# Side-chain recognition between a nanobody and a STAS domain

The target was a STAS domain-containing protein from Methanobrevibacter.

Target sequence: MLINIGAEFGTHLETSEVAVELIDILNKIPKDDFIIDFKDVSFITMNFAQAYYNAKYQSEKRISEINISDEISVVMGAADEACNP

Starting nanobody, numbered sequentially along the chain: EVQLVESGGGLVQPGGSLRLSCAASGFDFDIFSMSWVRQAPGKGLEWVATISATSLTTDYVDSVKGRFTISRDNAKKSLYLQMNSLRAEDTAVYYCAANYFGDDTDPTEGEYRGQGTLVTVSS

Structure prediction before any mutation:
């Protein structure tokens, strides 16, 4: 299932609470596989990114990401390494 | 059973206001984006407005921007449309519609749609 995260939360993903809410909602949808499309996201914080990967790796859902811009890929990559050594 | 029940339609003069409501039951309202779509006499379905499952984002068709306000109350499982400065071209049957969180599917072809409420804007 393709998820337009910018349509739901806007262009700036700034808090750990947004990341937790995202994964909590996906856990309630009766689907097993999700692709999160970052096409409309222009800014994230490390607080969001760390909470996102922590919640993602605790979820039973199969979650992947597409369209991460160069500007945010550095932050997402660092958070991913921190949550998945 | 999934139900979406619209109410609040009626006859109003140009420049007037109406508030539409949609009561939802039989599904987890909180994980759905909600939309209003409308069908004018003799025409197809037109998307009007969408509010995200979290209420953090809203979007409107250009012809209603600044006049219509979409809102939701997840505790009451309800969707609303405040319509101000109504025009004759707003005459239509208005439907509420539901799509899963983050689903980009056109709301006119979404998961659920109600039976509609008629809005007539006429002198």
């Amino acid at each position: 299932m393709l998820i337009n995260i910018g349509a739901e939360f806007g262009t700036h993903l700034e808090t750990s609470e947004v990341a937790v809410e995202l994964i909590d909602i996906l856990n309630k949808i009766p689907k097993d596989d999700f692709i999160i499309d970052f096409k409309d996201v222009s800014f994230i914080t490390m607080n969001f990114a760390q909470a996102y990967y922590n919640a993602k790796y605790q979820s039973e859902k199969r979650i992947s990401e597409i369209n991460i811009s160069d500007e945010i890929s550095v932050v997402m990559g660092a958070a991913d390494e921190a949550c998945n050594p | 059973e999934v139900q979406l029940v619209e109410s609040g339609g009626g006859l109003v003069q140009p420049g007037g206001s109406l508030r539409l409501s949609c009561a939802a039951s039989g599904f987890d309202f909180d994980i759905f984006s909600m939309s209003w779509v409308r069908q004018a006499p003799g025409k197809g379905l037109e998307w009007v407005a969408t509010i995200s499952a979290t209420s953090l984002t809203t979007d409107y068709v250009d012809s209603v921007k600044g006049r219509f306000t979409i809102s939701r109350d997840n505790a009451k499982k309800s969707l609303y449309l405040q319509m101000n400065s109504l025009r004759a071209e707003d005459t239509a049957v208005y439907y509420c519609a539901a799509n899963y969180f983050g689903d980009d599917t056109d709301p006119t072809e979404g998961e659920y749609r109600g039976q509609g409420t008629l809005v007539t804007v006429s002198s």

All structures and binding effects described here were predicted by computation, and none was measured.

## CDR2 and its neighbouring loops

The first mutant carried tyrosine in place of Asp28, tyrosine in place of Ser52 and tryptophan in place of Gly102. In the starting nanobody, the initial baseline, Asp28 grazed target Lys28, while Ser52 lay against target Glu8 and hydrogen-bonded to its backbone. Gly102 used its own backbone to bond with target Glu8 and the backbone of target Asn4.

Predicted binding was far worse than the baseline's. The mutant could not be placed on the target with confidence, so no new contacts could be read. Crowding at position 52 or 102 was plausible, but the three effects could not be separated.

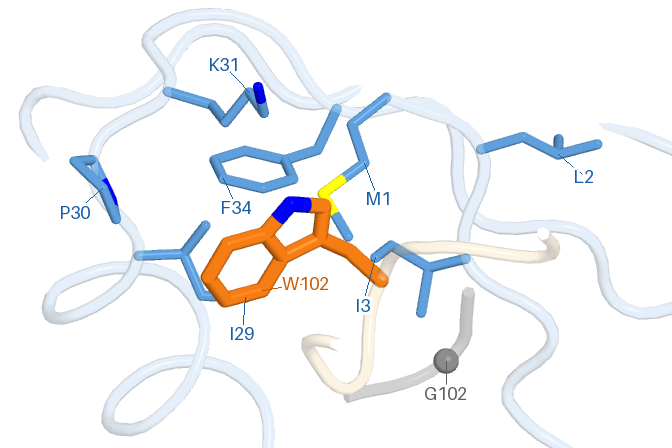
Tryptophan in place of Gly102, overlaid on the baseline pose, with the old residue gray, the new one orange and target residues, including Met1, Ile3 and Ile29, blue. Here and below, any dashes link polar atoms that lie close in one sampled model; some don't hold up in repeat predictions, and the text doesn't count them.

The next mutant had arginine in place of Leu56, a CDR2 residue that rested on target Phe9. With this substitution, the nanobody was predicted to outbind the baseline, and it became the new baseline. Arg56 kept the contact with Phe9 and added a salt bridge to target Glu21, although binder Thr54 lost touch with Phe9. Arginine probably suited the site because its hydrocarbon stem could lie on the ring while its charged tip reached the carboxylate.

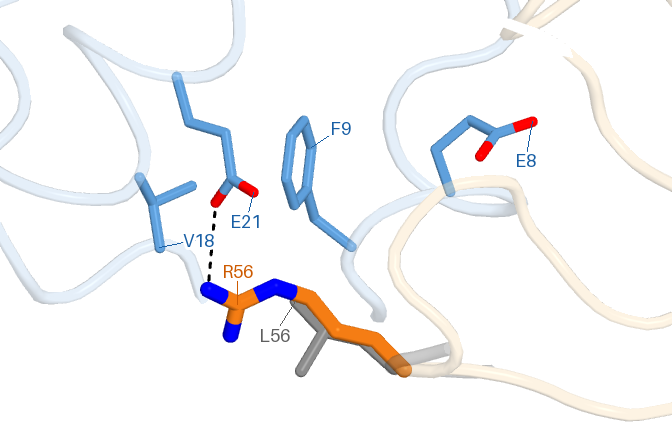
Arginine in place of Leu56, with target Glu8, Phe9, Val18 and Glu21.

Tyrosine in place of Ser52 was then paired with isoleucine in place of Thr54. The old residues touched target Glu8 and Glu21, respectively. The computed consequence was greatly weakened binding. Tyr52 still met Glu8, and Ile54 lay against target Glu8, Phe9 and Ile25. Several new hydrogen bonds to Glu8 appeared, but binder Arg56 lost both its ring contact and its salt bridge. The larger side chains seemed to have rearranged the loop at a cost the new bonds did not repay.

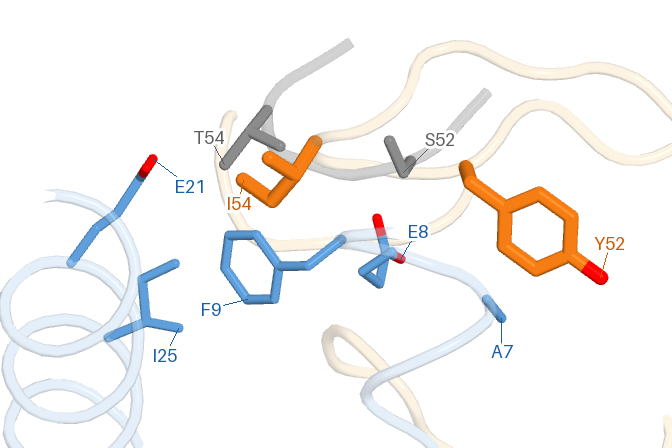
Isoleucine in place of Thr54 and tyrosine in place of Ser52, with target Glu8, Phe9, Glu21 and Ile25.

Another mutant put phenylalanine in place of Ala53, whose backbone hydrogen-bonded to target Glu8. Taken on its own, the substitution was predicted to disfavor binding strongly. No reliable arrangement of the complex emerged. With the backbone so close to the target, there was probably too little room for an aromatic ring.

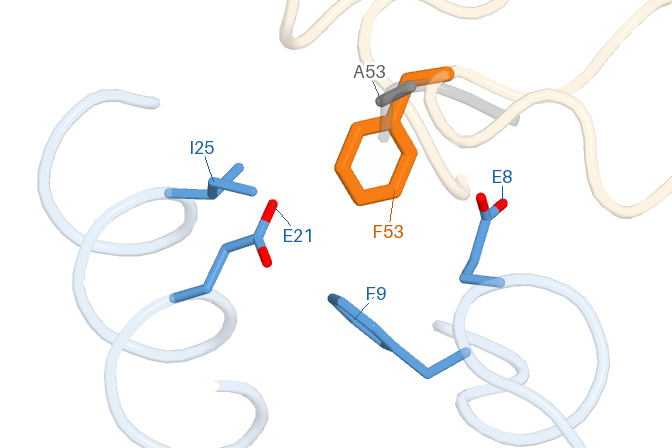
Phenylalanine in place of Ala53, with target Glu8, Phe9, Glu21 and Ile25.

Three substitutions followed together: leucine in place of Ile31, valine in place of Thr57 and serine in place of Thr105. Ile31, in CDR1, touched target Ile25, Lys28 and Ile29. Thr57 hydrogen-bonded to the backbone of target Ala7, and Thr105 had no lasting contact.

The predicted change in binding was an increase, and all three were carried forward. Leu31 touched only target Ile29, which binder Phe101 now reached as well. Val57 gave up the hydrogen bond and lay on target Phe9, while Ser105 stayed free. A nonpolar neighbour may have suited Phe9, but no substitution could be credited alone.

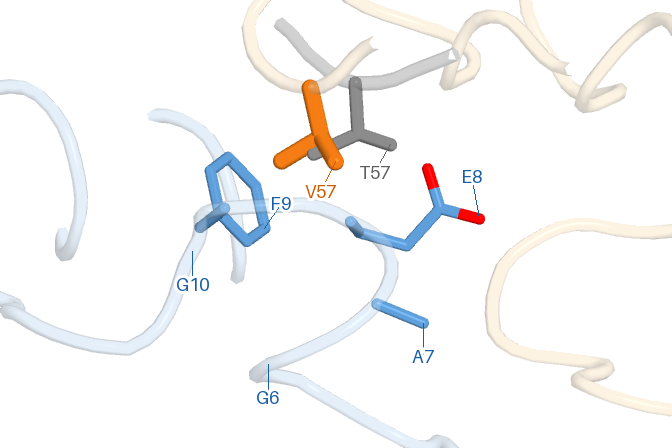
Valine in place of Thr57, with the target segment from Gly6 to Gly10.

## CDR3 between the target's strand and helix

In CDR3, asparagine was introduced in place of both Tyr100 and Asp104. Tyr100 had rested on target Met1 and Ile29. Asp104 had touched and hydrogen-bonded to target Asn4 and formed a salt bridge with target Lys39, while sitting near the like charge of target Asp40.

For this mutant, binding was expected to stay about level with the baseline, which was retained. Asn100 only brushed Met1, and Asn104 lay against target Asn4 and Ala7 without the former hydrogen bond. Binder Leu31 also lost Ile29. Removing the charge at 104 took away a repulsion along with an attraction, and the two may have roughly cancelled.

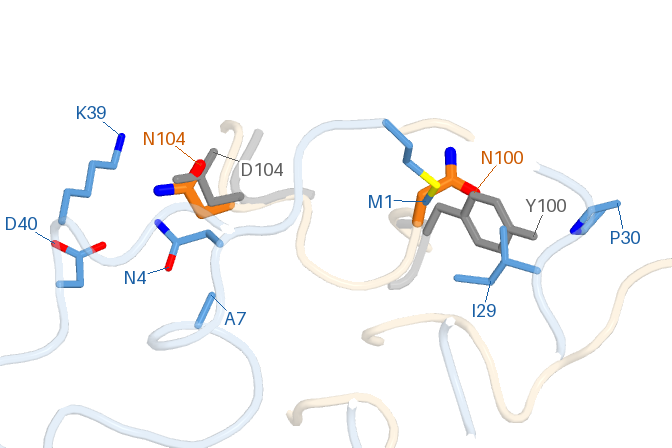
Asparagine in place of Asp104 and Tyr100, with target Met1, Asn4, Ile29, Lys39 and Asp40.

Next came tyrosine in place of Phe101, whose ring sat among target Ile3, Glu8, Phe9, Leu22, Ile25, Leu26 and Ile29. Against the baseline, modelled binding was far worse. Tyrosine kept nearly all those neighbours and hydrogen-bonded to the backbone of Leu22. Burying a hydroxyl requires space and strips it of water, and in this largely nonpolar pocket the new bond probably failed to compensate.

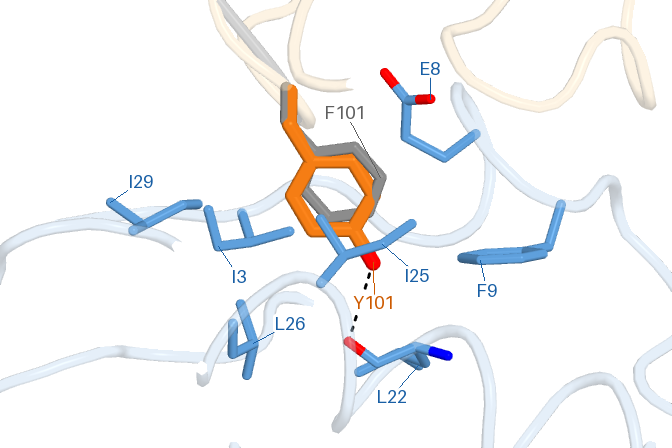
Tyrosine in place of Phe101, with target Ile3, Phe9, Leu22, Ile25, Leu26 and Ile29.

The following mutant had serine in place of Asn99 and alanine in place of Tyr100. Asn99 made no persistent contact, whereas Tyr100 leaned on target Met1 and Ile29. With both substitutions, the nanobody was predicted to bind more tightly than the baseline, and both were kept. Ser99 remained away from the target, Ala100 scarcely reached Met1, and binder Leu31 gained a contact with target Lys28. These contacts did not readily explain the gain, though they suggested that the ring at 100 was dispensable.

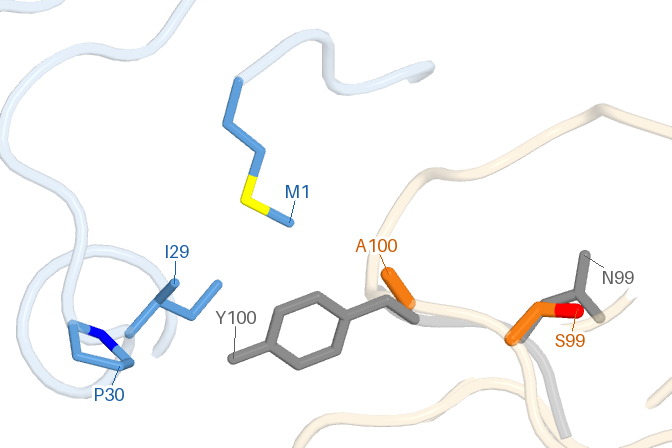
Alanine in place of Tyr100 and serine in place of Asn99, with target Met1, Ile29 and Pro30.

Asparagine was then tried in place of Gly102, which held target Asn4 and Glu8 through its backbone. The predicted consequence was much weaker binding. Asn102 touched target Ile3, Asn4 and Glu8 and made side-chain hydrogen bonds to the last two, but the backbone-to-backbone pairing with Asn4 disappeared. Binder Ala53 lost its bond to Glu8, and binder Phe101 lost target Phe9 and Leu22. Glycine's lack of a side chain probably allowed the close approach that seated the neighbouring ring.

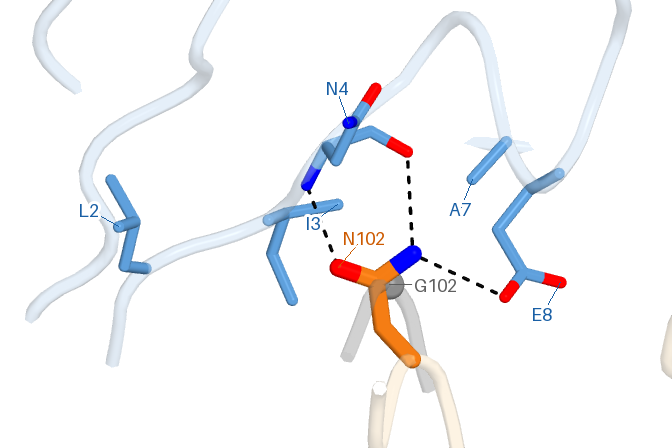
Asparagine in place of Gly102, with target Ile3, Asn4, Ala7 and Glu8.

## The polar rim and the nonpolar pocket

One mutant combined glycine in place of Ser52, asparagine in place of Thr54 and threonine in place of Asp104. Ser52 had bonded to the backbone of target Glu8, Thr54 had touched target Glu21, and Asp104 had engaged target Asn4 and Lys39.

Taken together, the substitutions were predicted to disfavor binding. Asn54 gained a hydrogen bond to Glu21, but Gly52 hardly met Glu8, and Thr104 merely rested against Asn4. The polar contacts lost at 52 and 104 may have outweighed the gain, though their shares were unresolved.

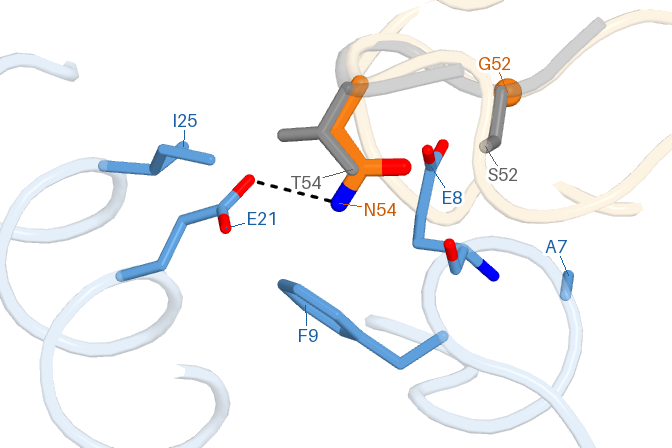
Asparagine in place of Thr54 and glycine in place of Ser52, with target Ala7, Glu8, Phe9 and Glu21.

Isoleucine in place of Leu31 was next combined with valine in place of Phe101. Leu31 lay against target Lys28 and Ile29, and Phe101 filled the nonpolar pocket. The computed change in binding was a large decrease. Ile31 touched target Ile25 and Lys28, while Val101 reached only target Ile3 and Glu8. Binder Gly102 and Asp104 lost their hydrogen bonds, although binder Asp30 gained a salt bridge to Lys28. Valine was probably too small to fill the pocket and hold CDR3 in position.

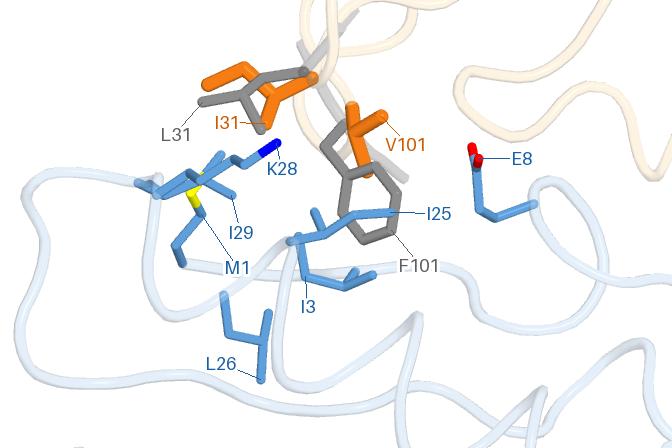
Valine in place of Phe101 and isoleucine in place of Leu31, with target Ile3, Glu8, Ile25, Lys28 and Ile29.

A single substitution put asparagine in place of Ser55, which had no regular partner on the target. This mutant's binding was expected to remain near that of the baseline, and it was not adopted. Asn55 likewise found no partner, which probably explained the tolerance. Binder Thr54 gained hydrogen bonds to target Glu8, with no evident predicted benefit.

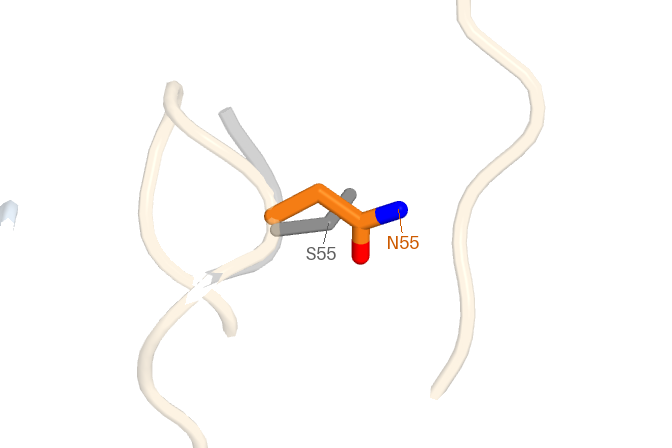
Asparagine in place of Ser55, with no target residue near enough to be drawn.

Threonine in place of Ser52 then accompanied tyrosine in place of Phe101. The serine had bonded to the backbone of target Glu8, and the phenylalanine had spanned the pocket from target Ile3 to Leu22 and Ile29. Predicted binding was far worse than the baseline's. Thr52 only skimmed target Ala7 and Glu8, and Tyr101 lacked the contacts with target Phe9, Leu22 and Leu26. The backbone bonds of binder Ala53 and Gly102 also vanished. Tyrosine's earlier effect could account for the result, leaving threonine's part uncertain.

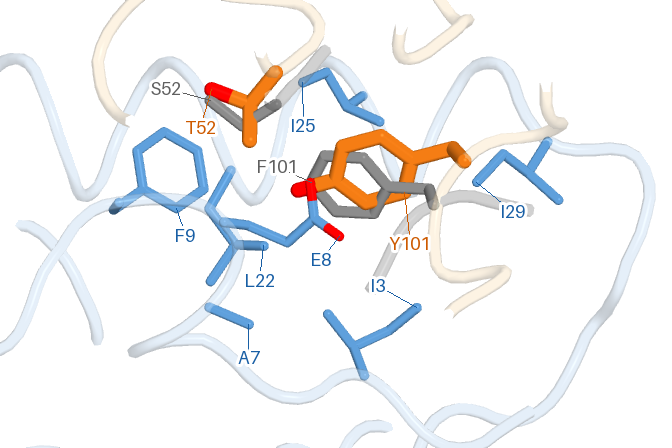
Tyrosine in place of Phe101 and threonine in place of Ser52, with target Ile3, Glu8, Phe9, Leu22 and Ile25.

Another pairing put isoleucine in place of Val57 and serine in place of Gly102. Val57 lay along target Ala7, Glu8 and Phe9, and Gly102 bonded to target Asn4 and Glu8. With these substitutions, the nanobody was predicted to underperform the baseline by a wide margin. Ile57 shifted to target Glu8, Phe9 and Gly10, while Ser102 touched target Ile3 and made neither backbone bond. The earlier asparagine mutant made position 102 the likelier cause, without excluding a cost at 57.

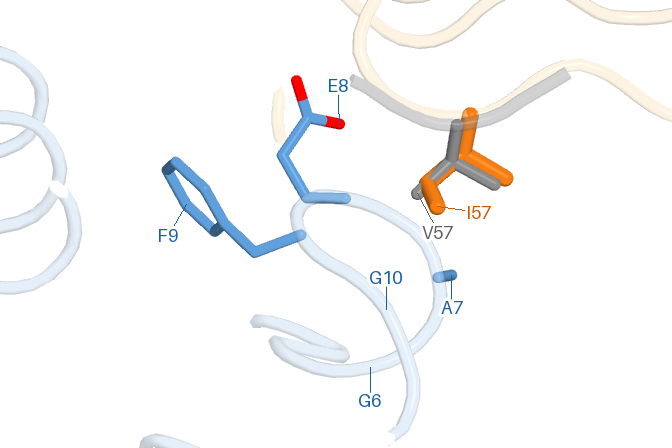
Isoleucine in place of Val57, with target Ala7, Glu8, Phe9 and Gly10.

## CDR1 and CDR2 along the target helix

Isoleucine in place of Leu31 was also examined alone, restoring the starting residue where leucine touched target Lys28 and Ile29. The modelled consequence was essentially preserved binding, and leucine stayed. Ile31 rested on target Ile25 instead. Either isomer apparently found nonpolar surface here, which suggested that position 31 had contributed little to the earlier gain from three substitutions.

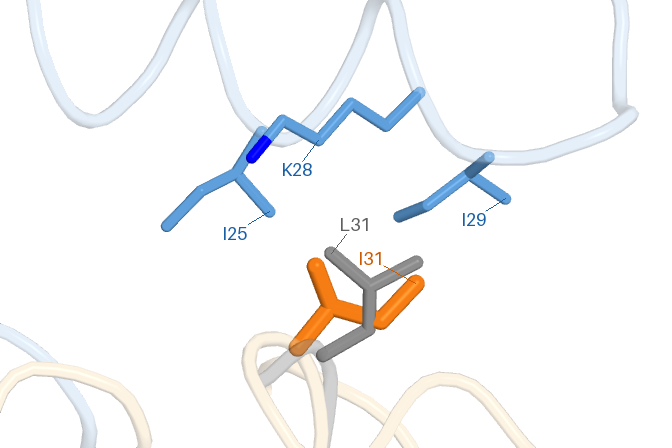
Isoleucine in place of Leu31, with target Ile25, Lys28 and Ile29.

Aspartate was put in place of Arg56, which lay on target Phe9 and formed the salt bridge with target Glu21. By itself, this substitution was predicted to disfavor binding. Asp56 still touched Phe9 but brought a negative charge close to Glu21. Together with arginine's predicted advantage over leucine, this pointed to a preference for positive charge at the position.

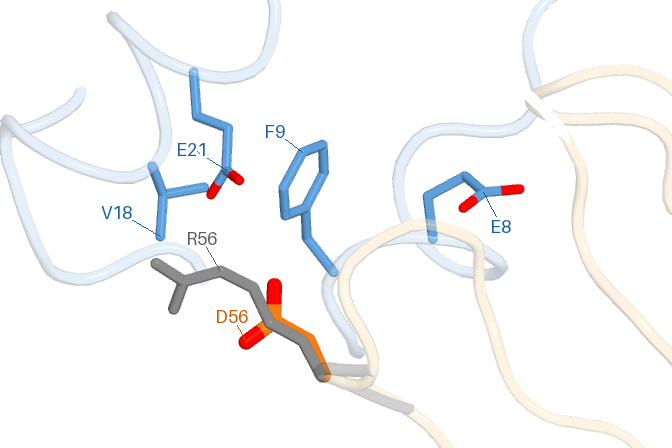
Aspartate in place of Arg56, with target Glu8, Phe9, Val18 and Glu21.

## The interface as a whole

The best design was the baseline established by the substitutions at 99 and 100. It differed from the start by Leu31, Arg56, Val57, Ser99, Ala100 and Ser105. Its predicted binding was far better than the starting nanobody's, and its interface was modelled with confidence.

Final sequence: EVQLVESGGGLVQPGGSLRLSCAASGFDFDLFSMSWVRQAPGKGLEWVATISATSRVTDYVDSVKGRFTISRDNAKKSLYLQMNSLRAEDTAVYYCAASAFGDDSDPTEGEYRGQGTLVTVSS

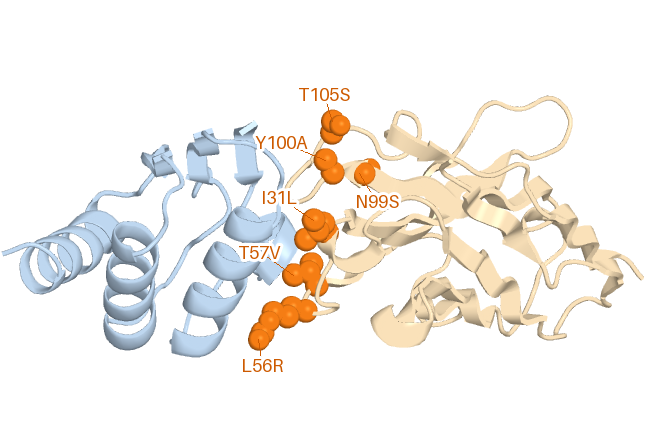
The final complex, with the target pale blue, the nanobody pale orange and the side chains that differ from the start as orange spheres.

The predictions favored a binder anchored by phenylalanine at 101, filling the target's nonpolar pocket, and glycine at 102, bonding through its backbone to target Asn4 and Glu8. In CDR2 they favored small residues beside Glu8, with serine at 52 and alanine at 53, and a long, positive side chain at 56 that could reach both target Phe9 and Glu21. Valine at 57 and alanine at 100 were favored only as parts of combinations. Aspartate at 104 engaged target Asn4 and Lys39, although its charge was not shown to be essential. Position 31 accepted leucine or isoleucine, and position 55 serine or asparagine.

The predictions argued against a hydroxyl or a much smaller residue at 101, a side chain at 102, bulk at 53 and probably at 52, and negative charge at 56. New hydrogen bonds did not rescue predicted binding in mutants that disturbed the pocket, the backbone pairing or the salt bridge to target Glu21.